The target is a BolA-like protein from Rhynchospora.

Target sequence: MGVTKEEVETTLTSALKPTHLEVIDTSGGCGASFEVEIVSEQFEGKRLLERHRLVNTALAEQMKQIHALSIKKALTPAQWKPEDKPQE

Starting minibinder sequence: MNILEKLLKLYAKKDNLEYYFKEYENSFMIRINKKNSKDFIRFEFLYEDGIPEALVFFFSKDKSMEKLFIKIYKDVIKEFSKDKKIIKFFFQ

In silico complex, binder last:
Amino acid sequence: MGVTKEEVETTLTSALKPTHLEVIDTSGGCGASFEVEIVSEQFEGKRLLERHRLVNTALAEQMKQIHALSIKKALTPAQWKPEDKPQE
Amino acid sequence: MNILEKLLKLYAKKDNLEYYFKEYENSFMIRINKKNSKDFIRFEFLYEDGIPEALVFFFSKDKSMEKLFIKIYKDVIKEFSKDKKIIKFFFQ
Repeated sequence: MGVTKEEVETTLTSALKPTHLEVIDTSGGCGASFEVEIVSEQFEGKRLLERHRLVNTALAEQMKQIHALSIKKALTPAQWKPEDKPQE
Repeated sequence: MNILEKLLKLYAKKDNLEYYFKEYENSFMIRINKKNSKDFIRFEFLYEDGIPEALVFFFSKDKSMEKLFIKIYKDVIKEFSKDKKIIKFFFQ
């Protein structure tokens, strides 16, 4: 059994305490590929690379089984704008 | 197609490895792993302020994967040297 969407969500929530988190299994439910949008105050003052590093570090064990992890957004709450949400 | 993506796909095909690529506005991710194995190489390239930076994940005790990693690393450096850019590598 591969990594579940819930496991990714739980792990990221514990590690980064996001105010917005979206995890999509892009492998048809096989748990092999995920896309992540994450908004966290812990990203404040950090360059994009360090934000990605924090996410990847939190998922270090899951990374052994996940084939593709794409971080679509890694933002602070101040950077999170209404235009970045589905409206139309 | 990114020239690095072409080279990595060729290496993965030659050694019968699995290859994954994803691209976003300011980043892309490349992963190569053995079939049915936890052994992998993953690069995540990020462009911020025009300077390319890479997060590198490498998990393998297999010498063939280590040799592949070194070759990929050299190819990456060669590609970015064409533009006189310095790429920073951060290992996890």

All structures and binding effects described here are computed predictions, not experimental measurements.

What does F57Y, on the binder's fourth strand, do to the starting design? Predicted binding is stronger, and this becomes the running best. F57 rests against target N56, whereas Y57 only grazes target M63. Tyrosine adds a hydroxyl capable of hydrogen bonding, but these contacts do not explain the gain.

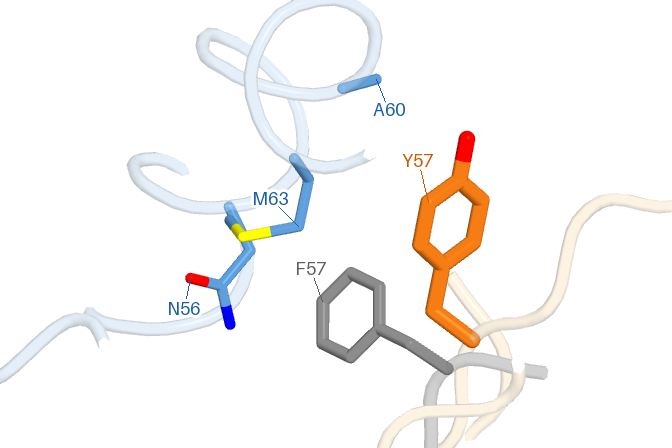
F57Y, with the old side chain in gray, the new one in orange, and target N56, A60 and M63 in blue. These views use one predicted model apiece and draw its polar contacts as dashes; some don't hold up in repeat predictions, and the text doesn't count them.

How does the binder fare with L46Q on its third strand? Predicted binding is much weaker, so L46 stays. The leucine lies against target helix residues L49 and H52, while the glutamine design cannot be placed reliably on the target. A polar amide probably suits this largely nonpolar contact poorly.

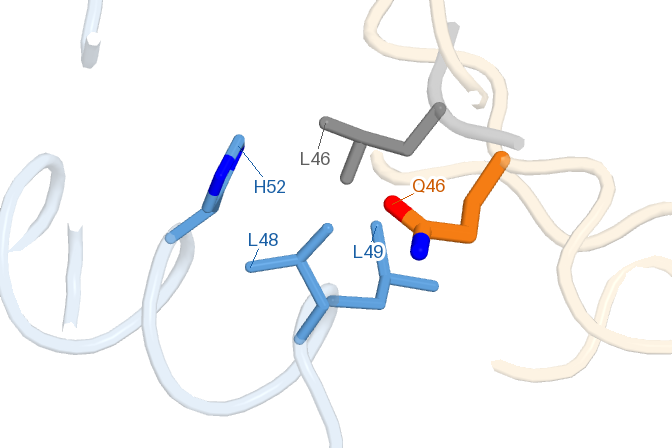
L46Q beside target L48, L49 and H52.

What follows from L55F on the fourth strand? The design has much weaker predicted binding and is dropped. L55 fits against target L49, H52 and R53, and with phenylalanine no dependable bound structure emerges. The rigid ring may be too bulky to sit against this helix.

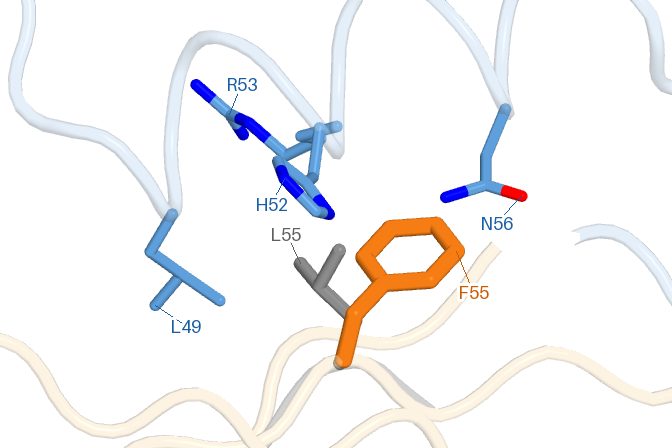
L55F with target L49, H52, R53 and N56.

And L55W, at the same position? Predicted binding is again far weaker, and L55 is kept. Its packing against target L49, H52 and R53 gives way to an uncertain binding arrangement. Both aromatic replacements are hydrophobic, which suggests that leucine's size and shape are what matter.

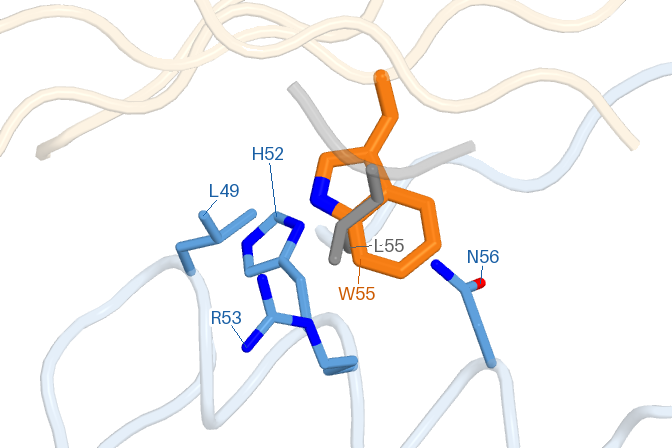
L55W with target L49, H52, R53 and N56.

What happens when E44D/L46V shortens two third-strand side chains? Predicted binding strengthens, and both substitutions are carried forward. D44 keeps the hydrogen bonds to target H52 and N56, while V46 adds target L48 to the contacts with L49 and H52. Elsewhere, binder Y20 and Y24 gain packing as M29, K38 and F59 lose some. Shorter side chains may let the sheet settle differently, though neither substitution can be credited alone.

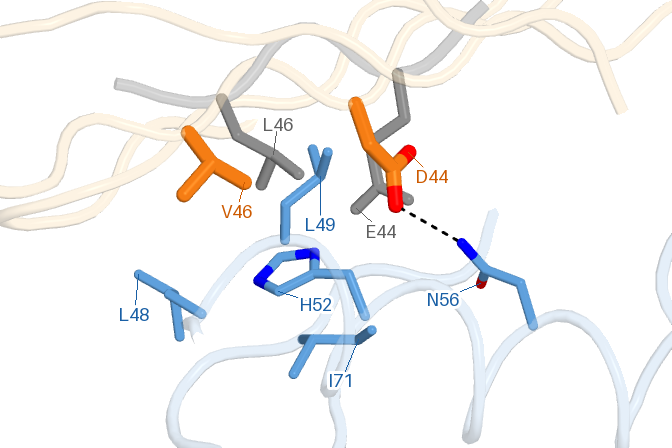
E44D/L46V among target L48, L49, H52, N56 and I71.

How does Y20Q/Y24F, on the first strand, compare with the running best? Its predicted binding is weaker, so both tyrosines remain. Y20 hydrogen-bonds to target H67 and lies against H67 and A68, whereas Q20 merely brushes target S33 and A68. F24 preserves the ring's packing but lacks the hydroxyl that bonds to target E35 and S70. Either loss could be responsible.

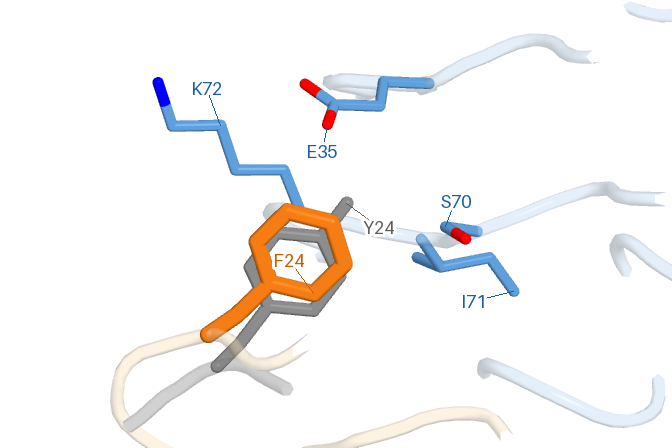
Y24F beside target E35, S70, I71 and K72.

What comes of F59N/Q92E, on the fourth strand and at the binder's end? Predicted binding is about the same, and neither is adopted. Position 59 hardly reaches target K64 with either side chain. E92 replaces a hydrogen bond to target R53 with a salt bridge, but binder D49 loses its bridge to target R47, possibly offsetting any benefit.

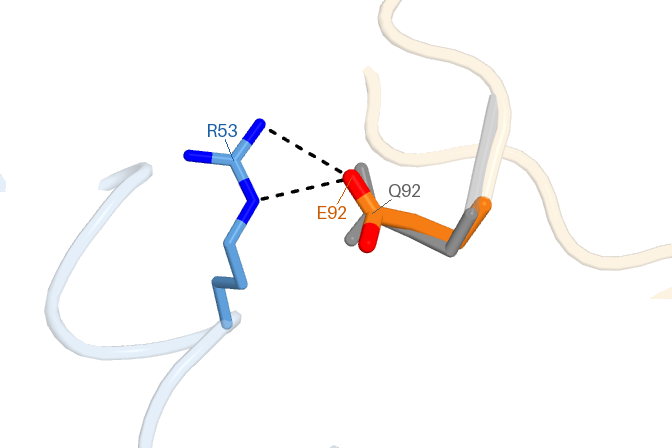
Q92E next to target R53.

Does R42K/F90H, on the third and fifth strands, change anything? Yes, predicted binding is stronger, making this the running best. K42 retains the hydrogen bond to the target's L69 backbone and trades packing against target M63 for a hydrogen bond to N56. H90 touches target L49, as F90 does. The new bond may help, even though binder D49 loses its salt bridge to target R47, but the substitutions are not tested separately.

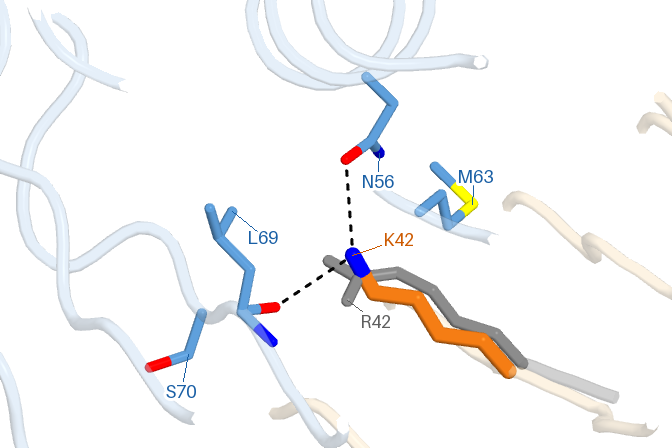
R42K with target N56, M63, L69 and S70.

What is the effect of K38R in a binder loop? There is little change in predicted binding, and K38 stays. Arginine makes fuller contact with target K64, which lysine only skims. Closer packing between two positively charged residues may offer little net benefit.

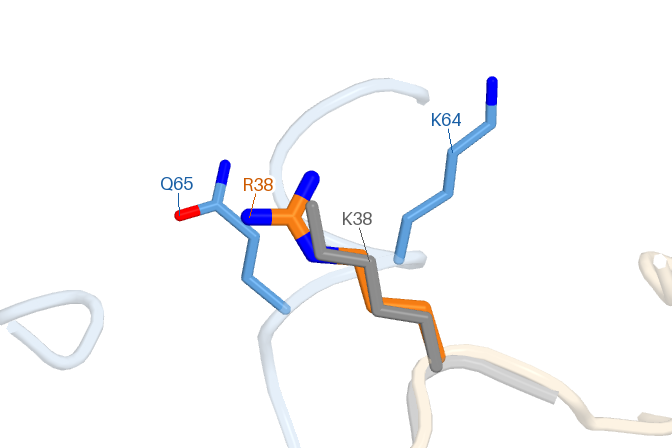
K38R near target K64 and Q65.

How does K22R/D44L/E48Q, spanning the first and third strands, turn out? Predicted binding is far weaker, and the design is set aside. Position 22 shifts from target S70 to A68. L44 touches target H52 but cannot make aspartate's hydrogen bonds to H52 and N56. Q48 keeps the bond to the target's L48 backbone but loses the salt bridge to R47. Removing the two acids is a plausible cause, though their shares are unknown.

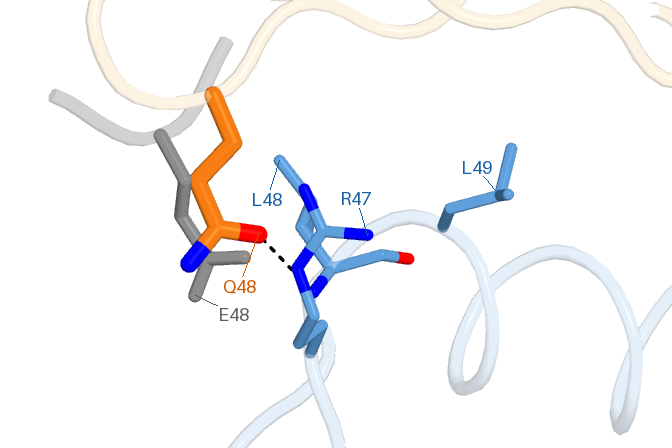
E48Q beside target R47, L48 and L49.

What if the first strand carries Y20H alone? Predicted binding is essentially unchanged, so the running best keeps Y20. Histidine still lies against target H67 and A68, without tyrosine's hydrogen bond to H67. This suggests that ring packing matters more here than that bond.

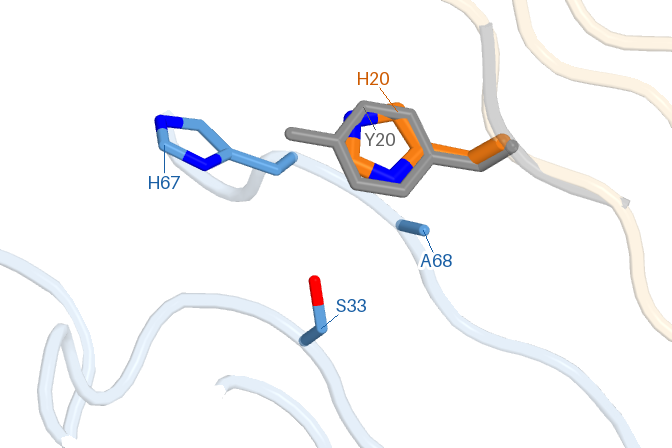
Y20H with target S33, H67 and A68.

What does R31W/F40V/D44Q do across the second and third strands? It makes predicted binding weaker and is not retained. R31 hydrogen-bonds to the target backbone at M63, I66 and H67, whereas W31 offers only packing. The smaller V40 loses phenylalanine's contacts with target M63 and K64, and Q44 bonds to target N56 but no longer to H52. Binder K42 also loses its hydrogen bonds, so several losses may contribute.

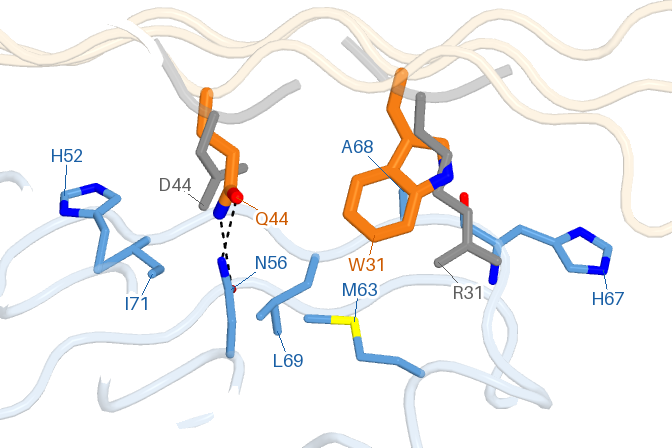
R31W/D44Q among target H52, N56, M63, H67, A68, L69 and I71.

Where does F40K/E48I, both on the third strand, leave the design? Predicted binding comes out weaker, and the running best stands. K40 exchanges packing against target M63 and K64 for hydrogen bonds to their backbone. I48 still touches target R47 but gives up the salt bridge and the bond to the target's L48 backbone. Binder Y20 also loses hold of target H67. The new bonds apparently fail to compensate.

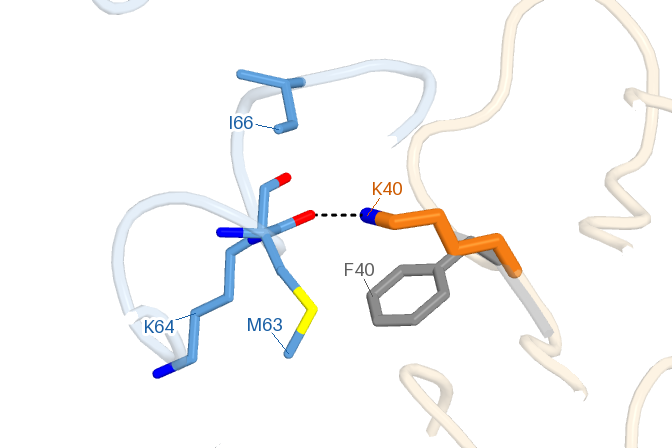
F40K beside target M63, K64 and I66.

What results from M29S/E53R, on the second and fourth strands? Weaker binding is predicted, and both are discarded. M29 rests against target S70, while the short S29 scarcely reaches it. R53 on the binder keeps contact with target L49 but puts a positive charge near target R47, where glutamate forms a salt bridge. Repulsion is a likely contributor, alongside the reduced packing.

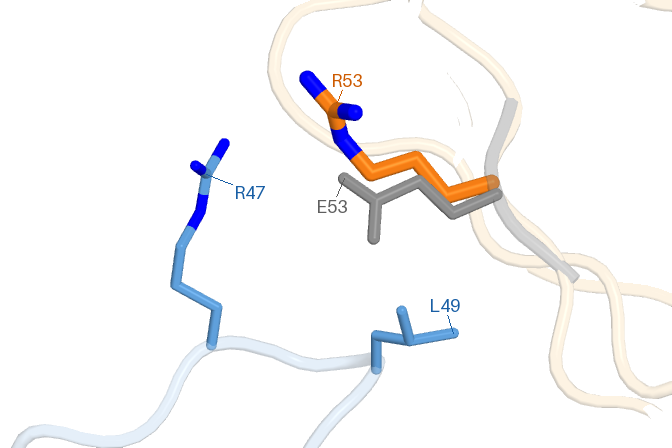
E53R with target R47 and L49.

How does the binder respond to K22R/K67R/F69R, on its first strand and second helix? Predicted binding becomes stronger, and all three join the running best. R22 lies against target S70 just as K22 does, and binder positions 67 and 69 have no lasting target contact before or after. Binder R31 gains packing against target A68, while E48 loses packing against target L48. These small shifts leave the gain unexplained.

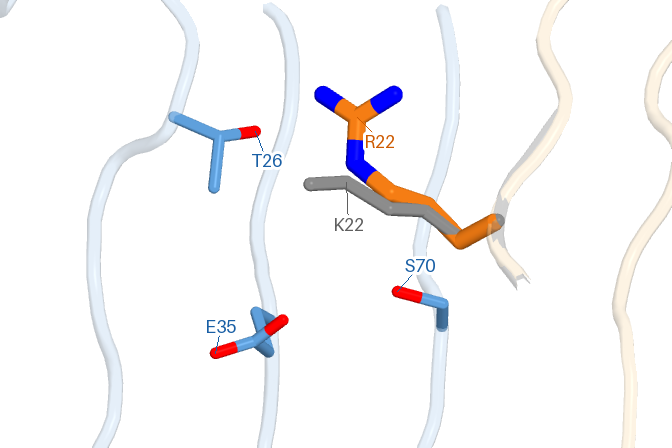
K22R near target T26, E35 and S70.

What about Y20F/Y24L/E48Y, on the first and third strands? Predicted binding is weaker, so none is kept. F20 preserves packing but loses the hydrogen bond to target H67. L24 touches target I71 and K72 but no longer bonds to E35 or S70. Y48 bonds to the target backbone at L48 and L49 but forfeits the R47 salt bridge. Since Y20H sheds the same bond as F20 at little cost, positions 24 and 48 are the likelier causes.

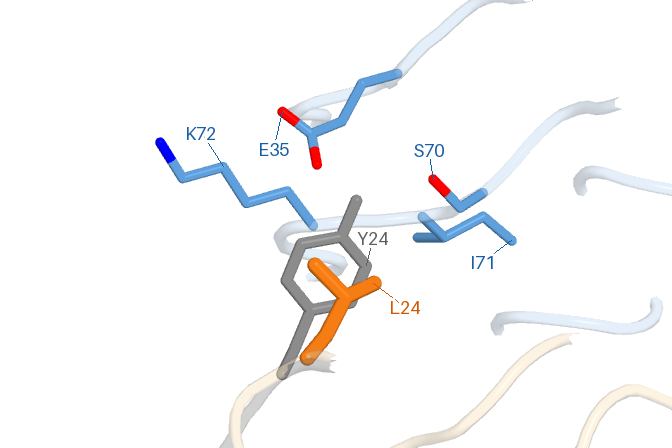
Y24L beside target E35, S70, I71 and K72.

The best design overall carries K22R/R42K/E44D/L46V/F57Y/K67R/F69R/F90H. Its predicted binding is much stronger than that of the starting design, and its interface is modelled with confidence.

Final sequence: MNILEKLLKLYAKKDNLEYYFREYENSFMIRINKKNSKDFIKFDFVYEDGIPEALVYFFSKDKSMERLRIKIYKDVIKEFSKDKKIIKFHFQ

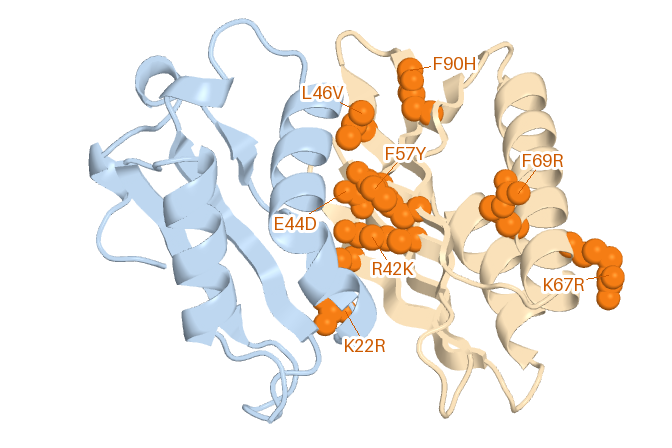
The final complex, with the target in pale blue, the binder in pale orange, and side chains that differ from the start as orange spheres.

Against this target, the predictions favor a sheet that presents compact aliphatic side chains, binder V46 and L55, to the helix bearing target L49 and H52. Next to these they favor hydrogen-bonding groups: in the final model, binder K42, D44 and Y57 all bond to target N56, and D44 also bonds to target H52. Acids at binder positions 48 and 53 complement target R47.

Along the target stretch from M63 to K72, the favored binder has a ring at 20, tyrosine at 24 for both packing and hydrogen bonds, arginine at 31 to engage the backbone, and phenylalanine at 40 for packing. Many of these preferences are inferred from combined substitutions. The clearest things to avoid are glutamine at 46 and large aromatics at 55, each of which alone makes predicted binding much weaker. More tentatively, the predictions argue against removing the acids at 44 and 48 or placing a positive charge at 53.